# Designing a minibinder against a BON domain-containing protein

The binder covers a helix and the neighbouring strands and loops of a BON domain-containing protein from Neisseriales. This surface combines hydrophobic side chains, accessible backbone groups and acidic patches.

Target sequence: MNRVVNRATLLISLVAPLWLAACSSASAPQAAAAPKTAVAVDPDVALAATVKAALDADPALAPLNLKVSSKKGDIKIEGTMSDDQQMLKAGLIAQDVPGVKNVTNDMQFK

Starting binder, 78 residues: SMVARIRELAERYFELARNAKSLEEALEILESFEYILETTLEEAREAGKGMERLIYTVEFILQVNRFIIERVRRELNQ

Folding the sequences together gives this model.
């Protein structure tokens, strides 16, 4: 393992001058690039996203582009359906997602 | 499993109601299934332990069935 280091040292010396010209005006605003991902913020957003993904994985439901929201494990499914089988299937898929406490189906017929 | 069986039964009843020759026939089919669901739910609640998932599933299917019944009844009264 120590012998692999010898071949890497030749590449480092060629890059140093070009790097300094690009960064002089930046003032290191590295902390400003905080992504607005809500991963750590809201379990309801995560649960709703999980239910949404499960509905979109079903070929019969994916075209409906259903909207999912969650309030403390109470799932609401909204959208337009063409038959009662879609309403049934969506609710049963949502019920199978861990963390779902209740499902309100607010889908409408087109 | 009992959950799988009630899910399959729901698919069959709703398909029968969807393909009914009249709204009156659809209503008869849906009301017959409502009775089956209500009976299943009562029996599952009396049995208690181990029936929680069945109760949860039947409660949702019953909600869907009653929603469809109400739609059919409104259409019949037009």
């Amino acid at each position: 393992m120590n012998r692999v280091v010898n071949r890497a040292t030749l590449l480092i010396s060629l890059v140093a001058p070009l790097w300094l010209a690009a960064c002089s005006s930046a003032s290191a605003p590295q902390a400003a690039a905080a992504p607005k991902t809500a991963v750590a913020v809201d379990p309801d957003v995560a649960l709703a996203a999980t239910v949404k993904a499960a509905l979109d994985a079903d070929p019969a439901l994916a075209p409906l582009n259903l909207k999912v929201s969650s309030k403390k494990g109470d799932i609401k499914i909204e959208g337009t359906m063409s038959d009662d089988q879609q309403m049934l299937k969506a609710g049963l898929i949502a019920q199978d997602v861990p963390g779902v406490k209740n499902v309100t189906n607010d889908m409408q017929f087109k | 499993s009992m959950v799988a069986r009630i899910r399959e039964l729901a698919e069959r009843y709703f398909e029968l109601a969807r393909n009914a020759k009249s709204l009156e026939e659809a209503l008869e089919i849906l009301e017959s299934f409502e009775y089956i669901l209500e009976t299943t739910l009562e029996e599952a609640r009396e049995a208690g332990k181990g029936m929680e998932r069945l109760i949860y599933t039947v409660e949702f299917i019953l909600q869907v069935n009653r929603f469809i019944i109400e739609r059919v009844r409104r259409e019949l009264n037009q």

Binder helices 1 and 3 face the target helix around Leu88, and helix 3 also reaches the target strand carrying Val103 and Asn105. All structures and binding effects here are predicted by computation rather than measured in a laboratory.

## 1. F14V+I61F

F14V+I61F greatly reduces predicted binding, so the starting design remains the running best. Binder Phe14 originally rests against target Leu88, which binder Ile61 only grazes. The variant cannot be placed reliably on the target. Shrinking one side chain and enlarging the other may disturb packing, but their effects cannot be separated.

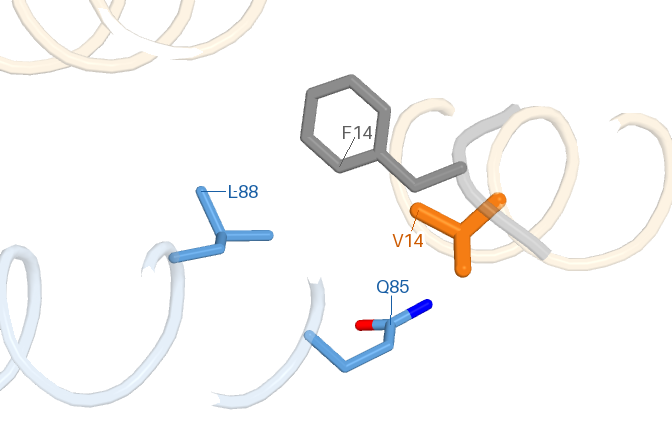
F14V laid onto the earlier pose near target Gln85 and Leu88, with the old side chain gray, the new orange and target residues blue. The close-ups each come from a single predicted structure, whose polar contacts are dashed; the text goes by what most predictions agree on, which may be fewer bonds.

## 2. R7S+E11D

R7S+E11D ranks far worse and is dropped. In the running best, binder Arg7 lies against target Leu92 and forms a salt bridge with Asp96, while the backbone of binder Glu11 hydrogen-bonds to target Gln85. No dependable pose emerges for the variant. Losing arginine's reach and charge is one plausible cause.

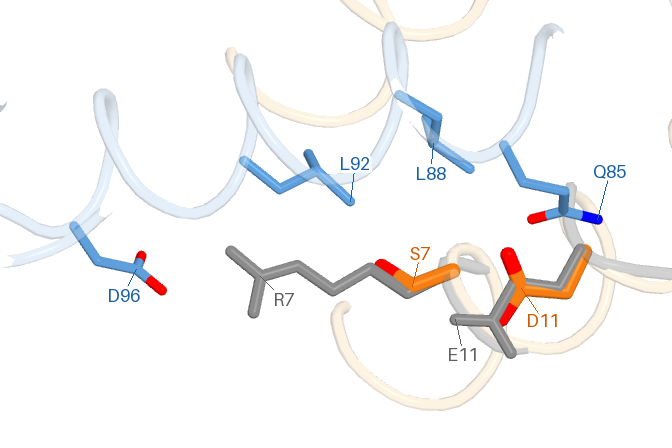
R7S+E11D laid onto the earlier pose, with target Gln85, Leu92 and Asp96.

## 3. F60Y

F60Y greatly improves predicted binding and becomes the running best. On binder helix 3, the ring keeps its packing against target Leu88, Gly91, Gln95, Val103 and Asn105. The added hydroxyl hydrogen-bonds to target Asn105 and the Met87 backbone, apparently tying helix and strand together. Binder Tyr56 and Gln63 also gain hydrogen bonds to the target backbone, at Val100 and Asn105 respectively.

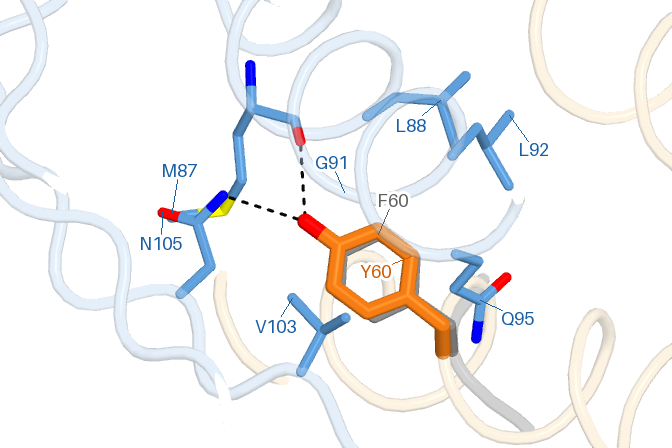
F60Y among target Met87, Leu88, Gly91 and Asn105.

## 4. Y60I+Q63L

With Y60I+Q63L, the design is far less likely to bind, by the model, and is discarded. Neither new side chain can replace the hydrogen bonds of binder Tyr60, or those from Gln63 to the backbone of target Val103 and Asn105. That loss may explain why no reliable pose appears.

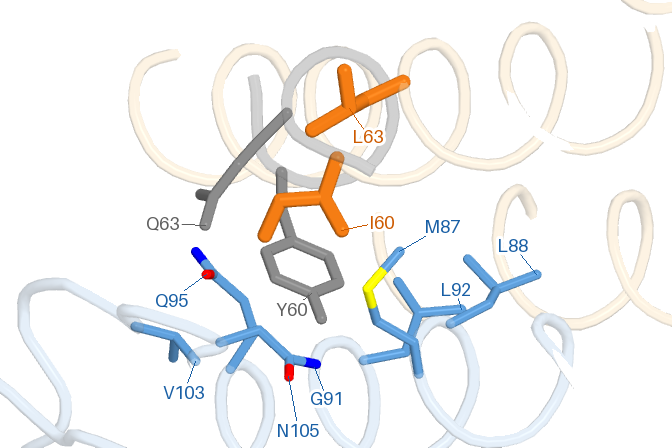
Y60I+Q63L with target Met87, Val103 and Asn105.

## 5. R53K+I68E

R53K+I68E ranks worse and is not kept. Binder Lys53 preserves the salt bridge to target Asp96 but lacks arginine's hydrogen bond to the Gln95 backbone. Binder Glu68 touches target Asp84, as isoleucine does, but brings two negative charges together. Either the repulsion or the lost bond could contribute.

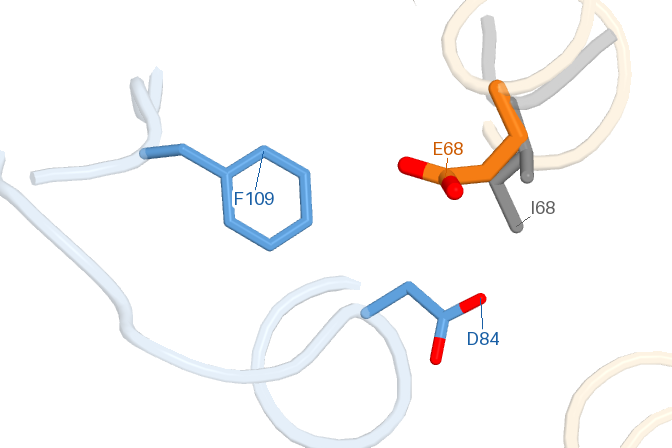
I68E with target Asp84 and Phe109.

## 6. R18Q+Y56R

Predicted binding improves with R18Q+Y56R, and both mutations are carried forward. Binder position 18 trades a salt bridge with target Asp83 for a hydrogen bond. Binder Arg56 gives up tyrosine's packing on target Gln95 and Lys101, but its side chain bonds to the backbone of Gln95 as well as Val100. Arginine's flexible donors plausibly suit backbone carbonyls, though neither mutation is tested alone.

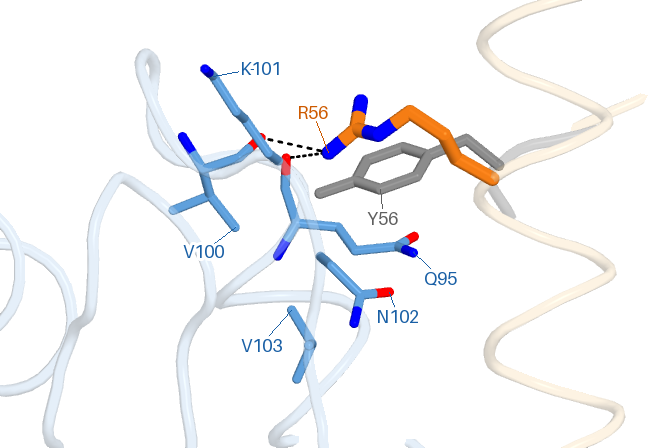
Y56R near target Gln95, Val100 and Lys101.

## 7. R53V

R53V leaves predicted binding essentially unchanged, and the running best stands. Binder Arg53 pairs with target Asp96, whereas valine makes no lasting contact. This salt bridge seems dispensable, perhaps because binder Arg7 also engages that aspartate.

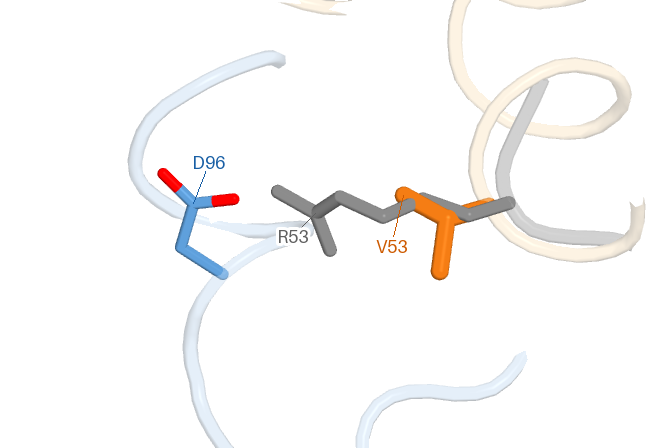
R53V with target Asp96.

## 8. Y60L+R71H

Y60L+R71H ranks far worse and is set aside. Binder Leu60 still packs around target Gly91, but tyrosine's hydrogen bonds and its contacts with target Leu88 and Asn105 disappear. Binder His71 stays against target Phe109 without arginine's salt bridge to Asp84. Both sites lose polar interactions, so either may be responsible.

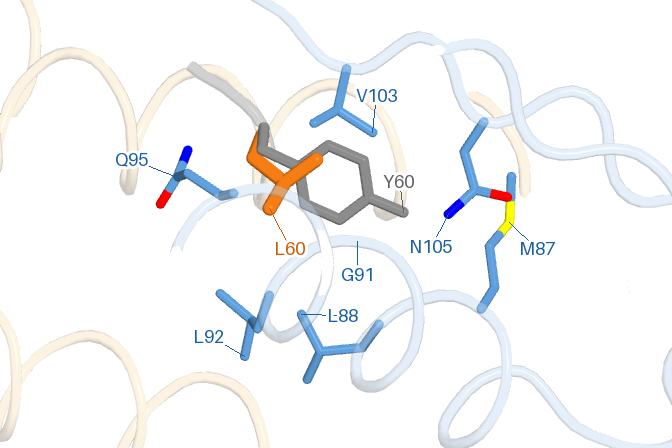
Y60L among target Leu88, Gly91 and Asn105.

## 9. Y60W

Y60W reduces predicted binding, so tyrosine stays. Binder Trp60 reaches target Thr104 and Met107 and bonds to the Leu88 backbone, replacing tyrosine's bonds to Met87, Gly91 and Asn105. The pose shifts, and binder Arg56 loses its bond to target Val100. The larger ring may gain packing at the expense of polar geometry.

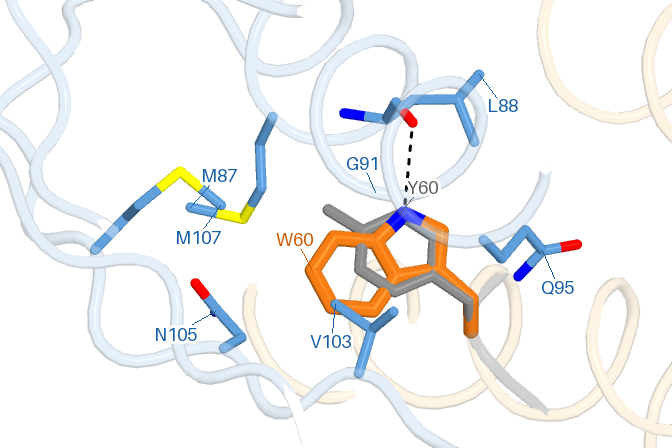
Y60W near target Met87, Leu88 and Met107, with the old binder laid onto the new pose.

## 10. F14I

F14I ranks better and becomes the running best. On binder helix 1, isoleucine retains phenylalanine's contact with target Leu88 and adds packing against Gln85. A branched hydrophobic side chain probably fits this part of the target helix better than a flat ring.

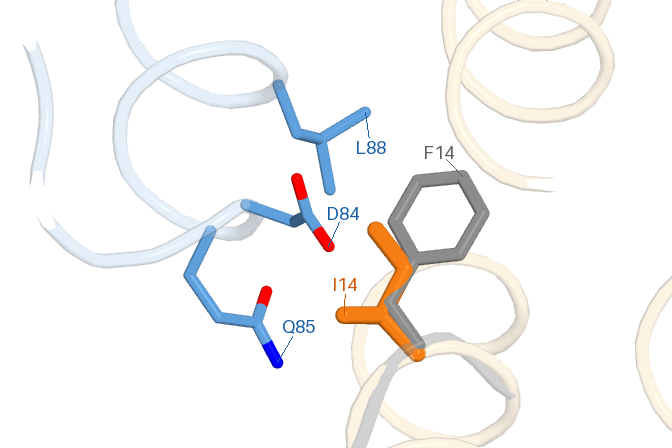
F14I beside target Asp84, Gln85 and Leu88.

## 11. A17V+I68N

A17V+I68N ranks about the same and is not adopted. Binder position 17 has no persistent target contact with either side chain. Binder Asn68 replaces packing on target Asp84 with a hydrogen bond, suggesting that a neutral polar group is tolerated here. Contacts gained elsewhere bring no evident benefit.

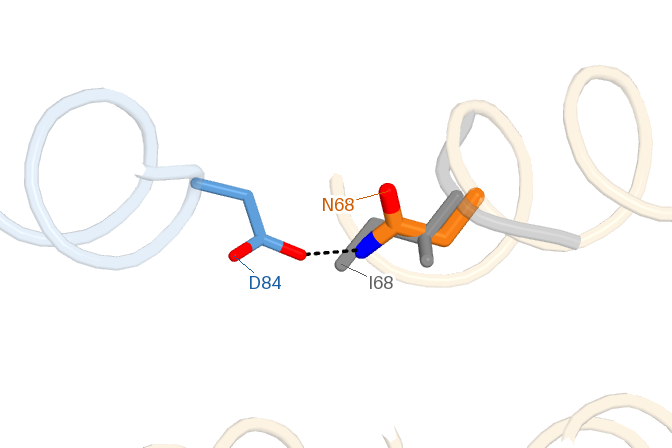
I68N beside target Asp84.

## 12. Q63R

Predicted binding is roughly unchanged by Q63R, and glutamine is retained. Binder Gln63 bonds to the target backbone at Val103 and Asn105, while arginine keeps only the Val103 bond. Binder Tyr60 also loses its packing on target Val103, yet the interface appears to absorb both losses.

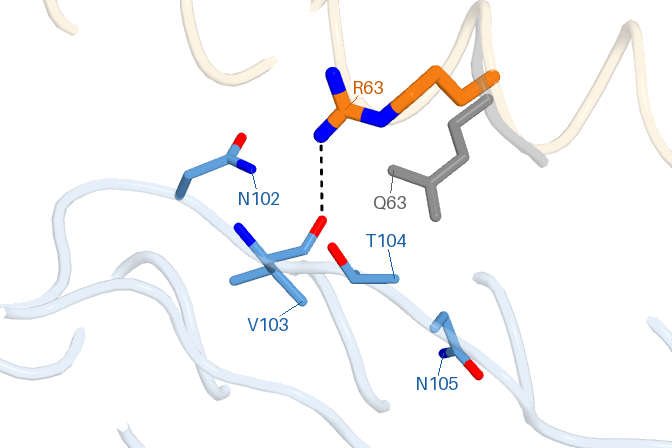
Q63R with target Val103, Thr104 and Asn105.

## 13. Q18K+E42S

Q18K+E42S makes little difference to the ranking, so the running best holds. Binder Lys18 turns the hydrogen bond with target Asp83 into a salt bridge, and the pose shifts. Position 42, on binder helix 2, has no regular target contact before or after. A positive charge at binder position 18 seems optional.

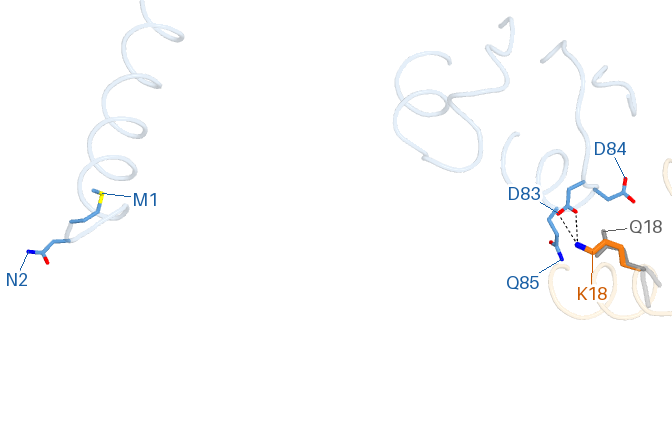
Q18K near target Asp83, Asp84 and Gln85.

## 14. I14Q

By the model, I14Q makes binding less likely, and isoleucine stays. Binder Gln14 still touches target Gln85 and Leu88, adding contact with Asp84 and a bond to the Gln85 backbone. These contacts do not explain the decline. One possibility is the cost of stripping water from an amide beside a leucine.

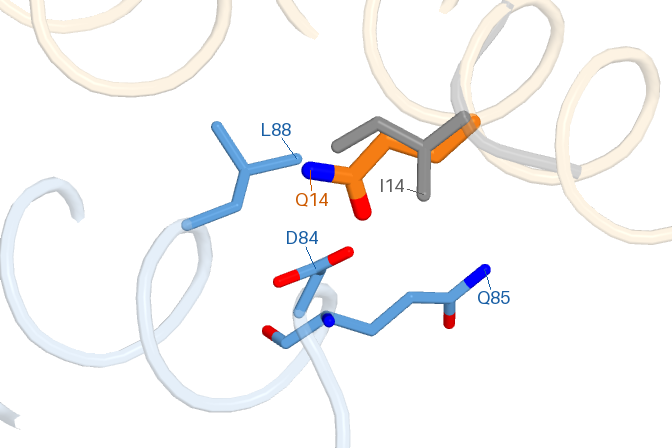
I14Q near target Asp84, Gln85 and Leu88, with the old binder laid onto the new pose.

## 15. Y60W+F67S

Y60W+F67S ranks about level with the running best and is not carried forward. Binder Trp60 again exchanges tyrosine's hydrogen bonds for a bond to the target Leu88 backbone. Binder Ser67 keeps phenylalanine's contact with target Met87 but loses Met81. Tryptophan's penalty in trial 9 may depend on context, since binder positions 14 and 67 both differ here.

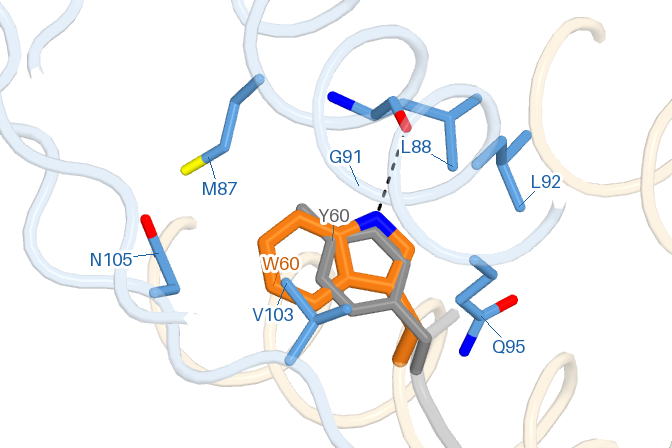
Y60W among target Met87, Leu88, Gly91 and Asn105.

## 16. R7S+Q18W

R7S+Q18W reduces predicted binding and is dropped. Binder Ser7 loses the salt bridge to target Asp96 and only brushes Leu92. In a shifted pose, binder Trp18 meets target Phe109 instead of bonding to Asp83. Together with trial 2, this suggests that binder Arg7 matters, although R7S is never isolated.

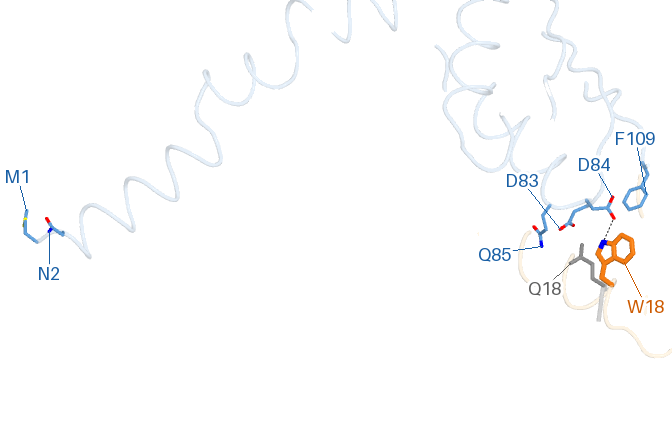
Q18W with target Asp83 and Phe109.

## 17. T57N

T57N leaves predicted binding about the same and is not kept. Either side chain at binder position 57 merely skims target Leu92 and Gln95, so this polar exchange probably has little to disturb.

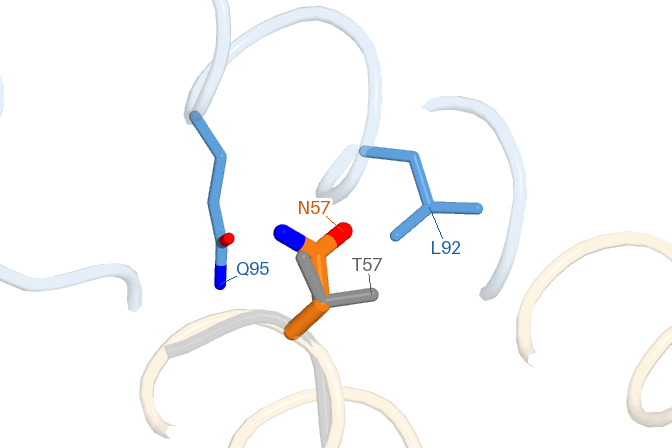
T57N near target Leu92 and Gln95.

## 18. A26G+Q63N

The ranking hardly moves with A26G+Q63N, and neither mutation is retained. Position 26, on binder helix 2, makes no lasting target contact in either form. The shorter binder Asn63 loses glutamine's bonds to the backbone of target Val103 and Asn105, suggesting that they contribute little.

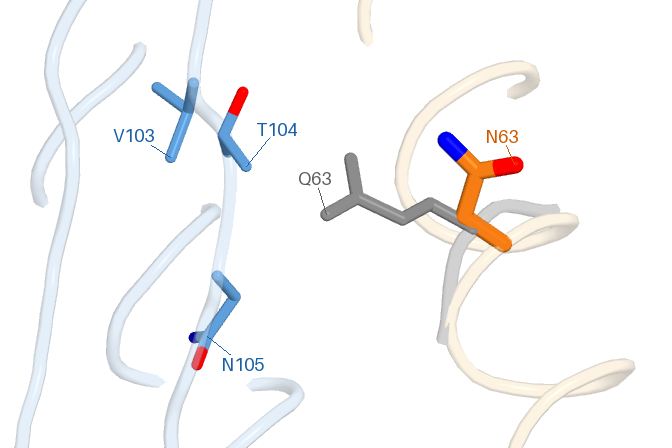
Q63N with target Val103, Thr104 and Asn105.

## What this target wants from a binder

The overall best design carries F14I+R18Q+Y56R+F60Y. It ranks far better than the start, and its interface is predicted with confidence.

Final sequence: SMVARIRELAERYIELAQNAKSLEEALEILESFEYILETTLEEAREAGKGMERLIRTVEYILQVNRFIIERVRRELNQ

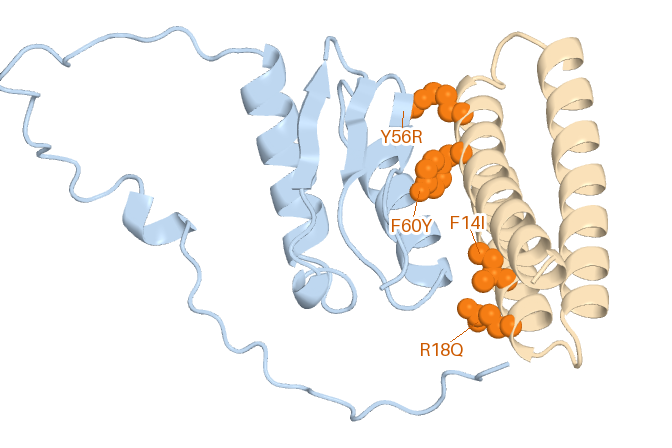
The final complex, with the target pale blue, the binder pale orange and the side chains that differ from the start as orange spheres.

Above all, the predictions favor tyrosine at binder position 60, where the ring packs around target Gly91 and the hydroxyl bonds to Asn105 and the Met87 backbone. At binder position 14 they prefer hydrophobic isoleucine against target Leu88, over phenylalanine or glutamine. Paired mutations give weaker support to binder Arg7 beside target Asp96, and to binder Arg56 along the target backbone together with binder Gln18 beside target Asp83.

The predictions argue against aliphatic residues at binder position 60, serine at 7, an acid at 68 and the F14V+I61F combination, though all of this evidence comes from paired changes. Tryptophan at 60 is neutral at best. Binder positions 53, 57 and 63 accept some substitutions, even ones that remove polar bonds, so a modelled contact does not necessarily carry the interface.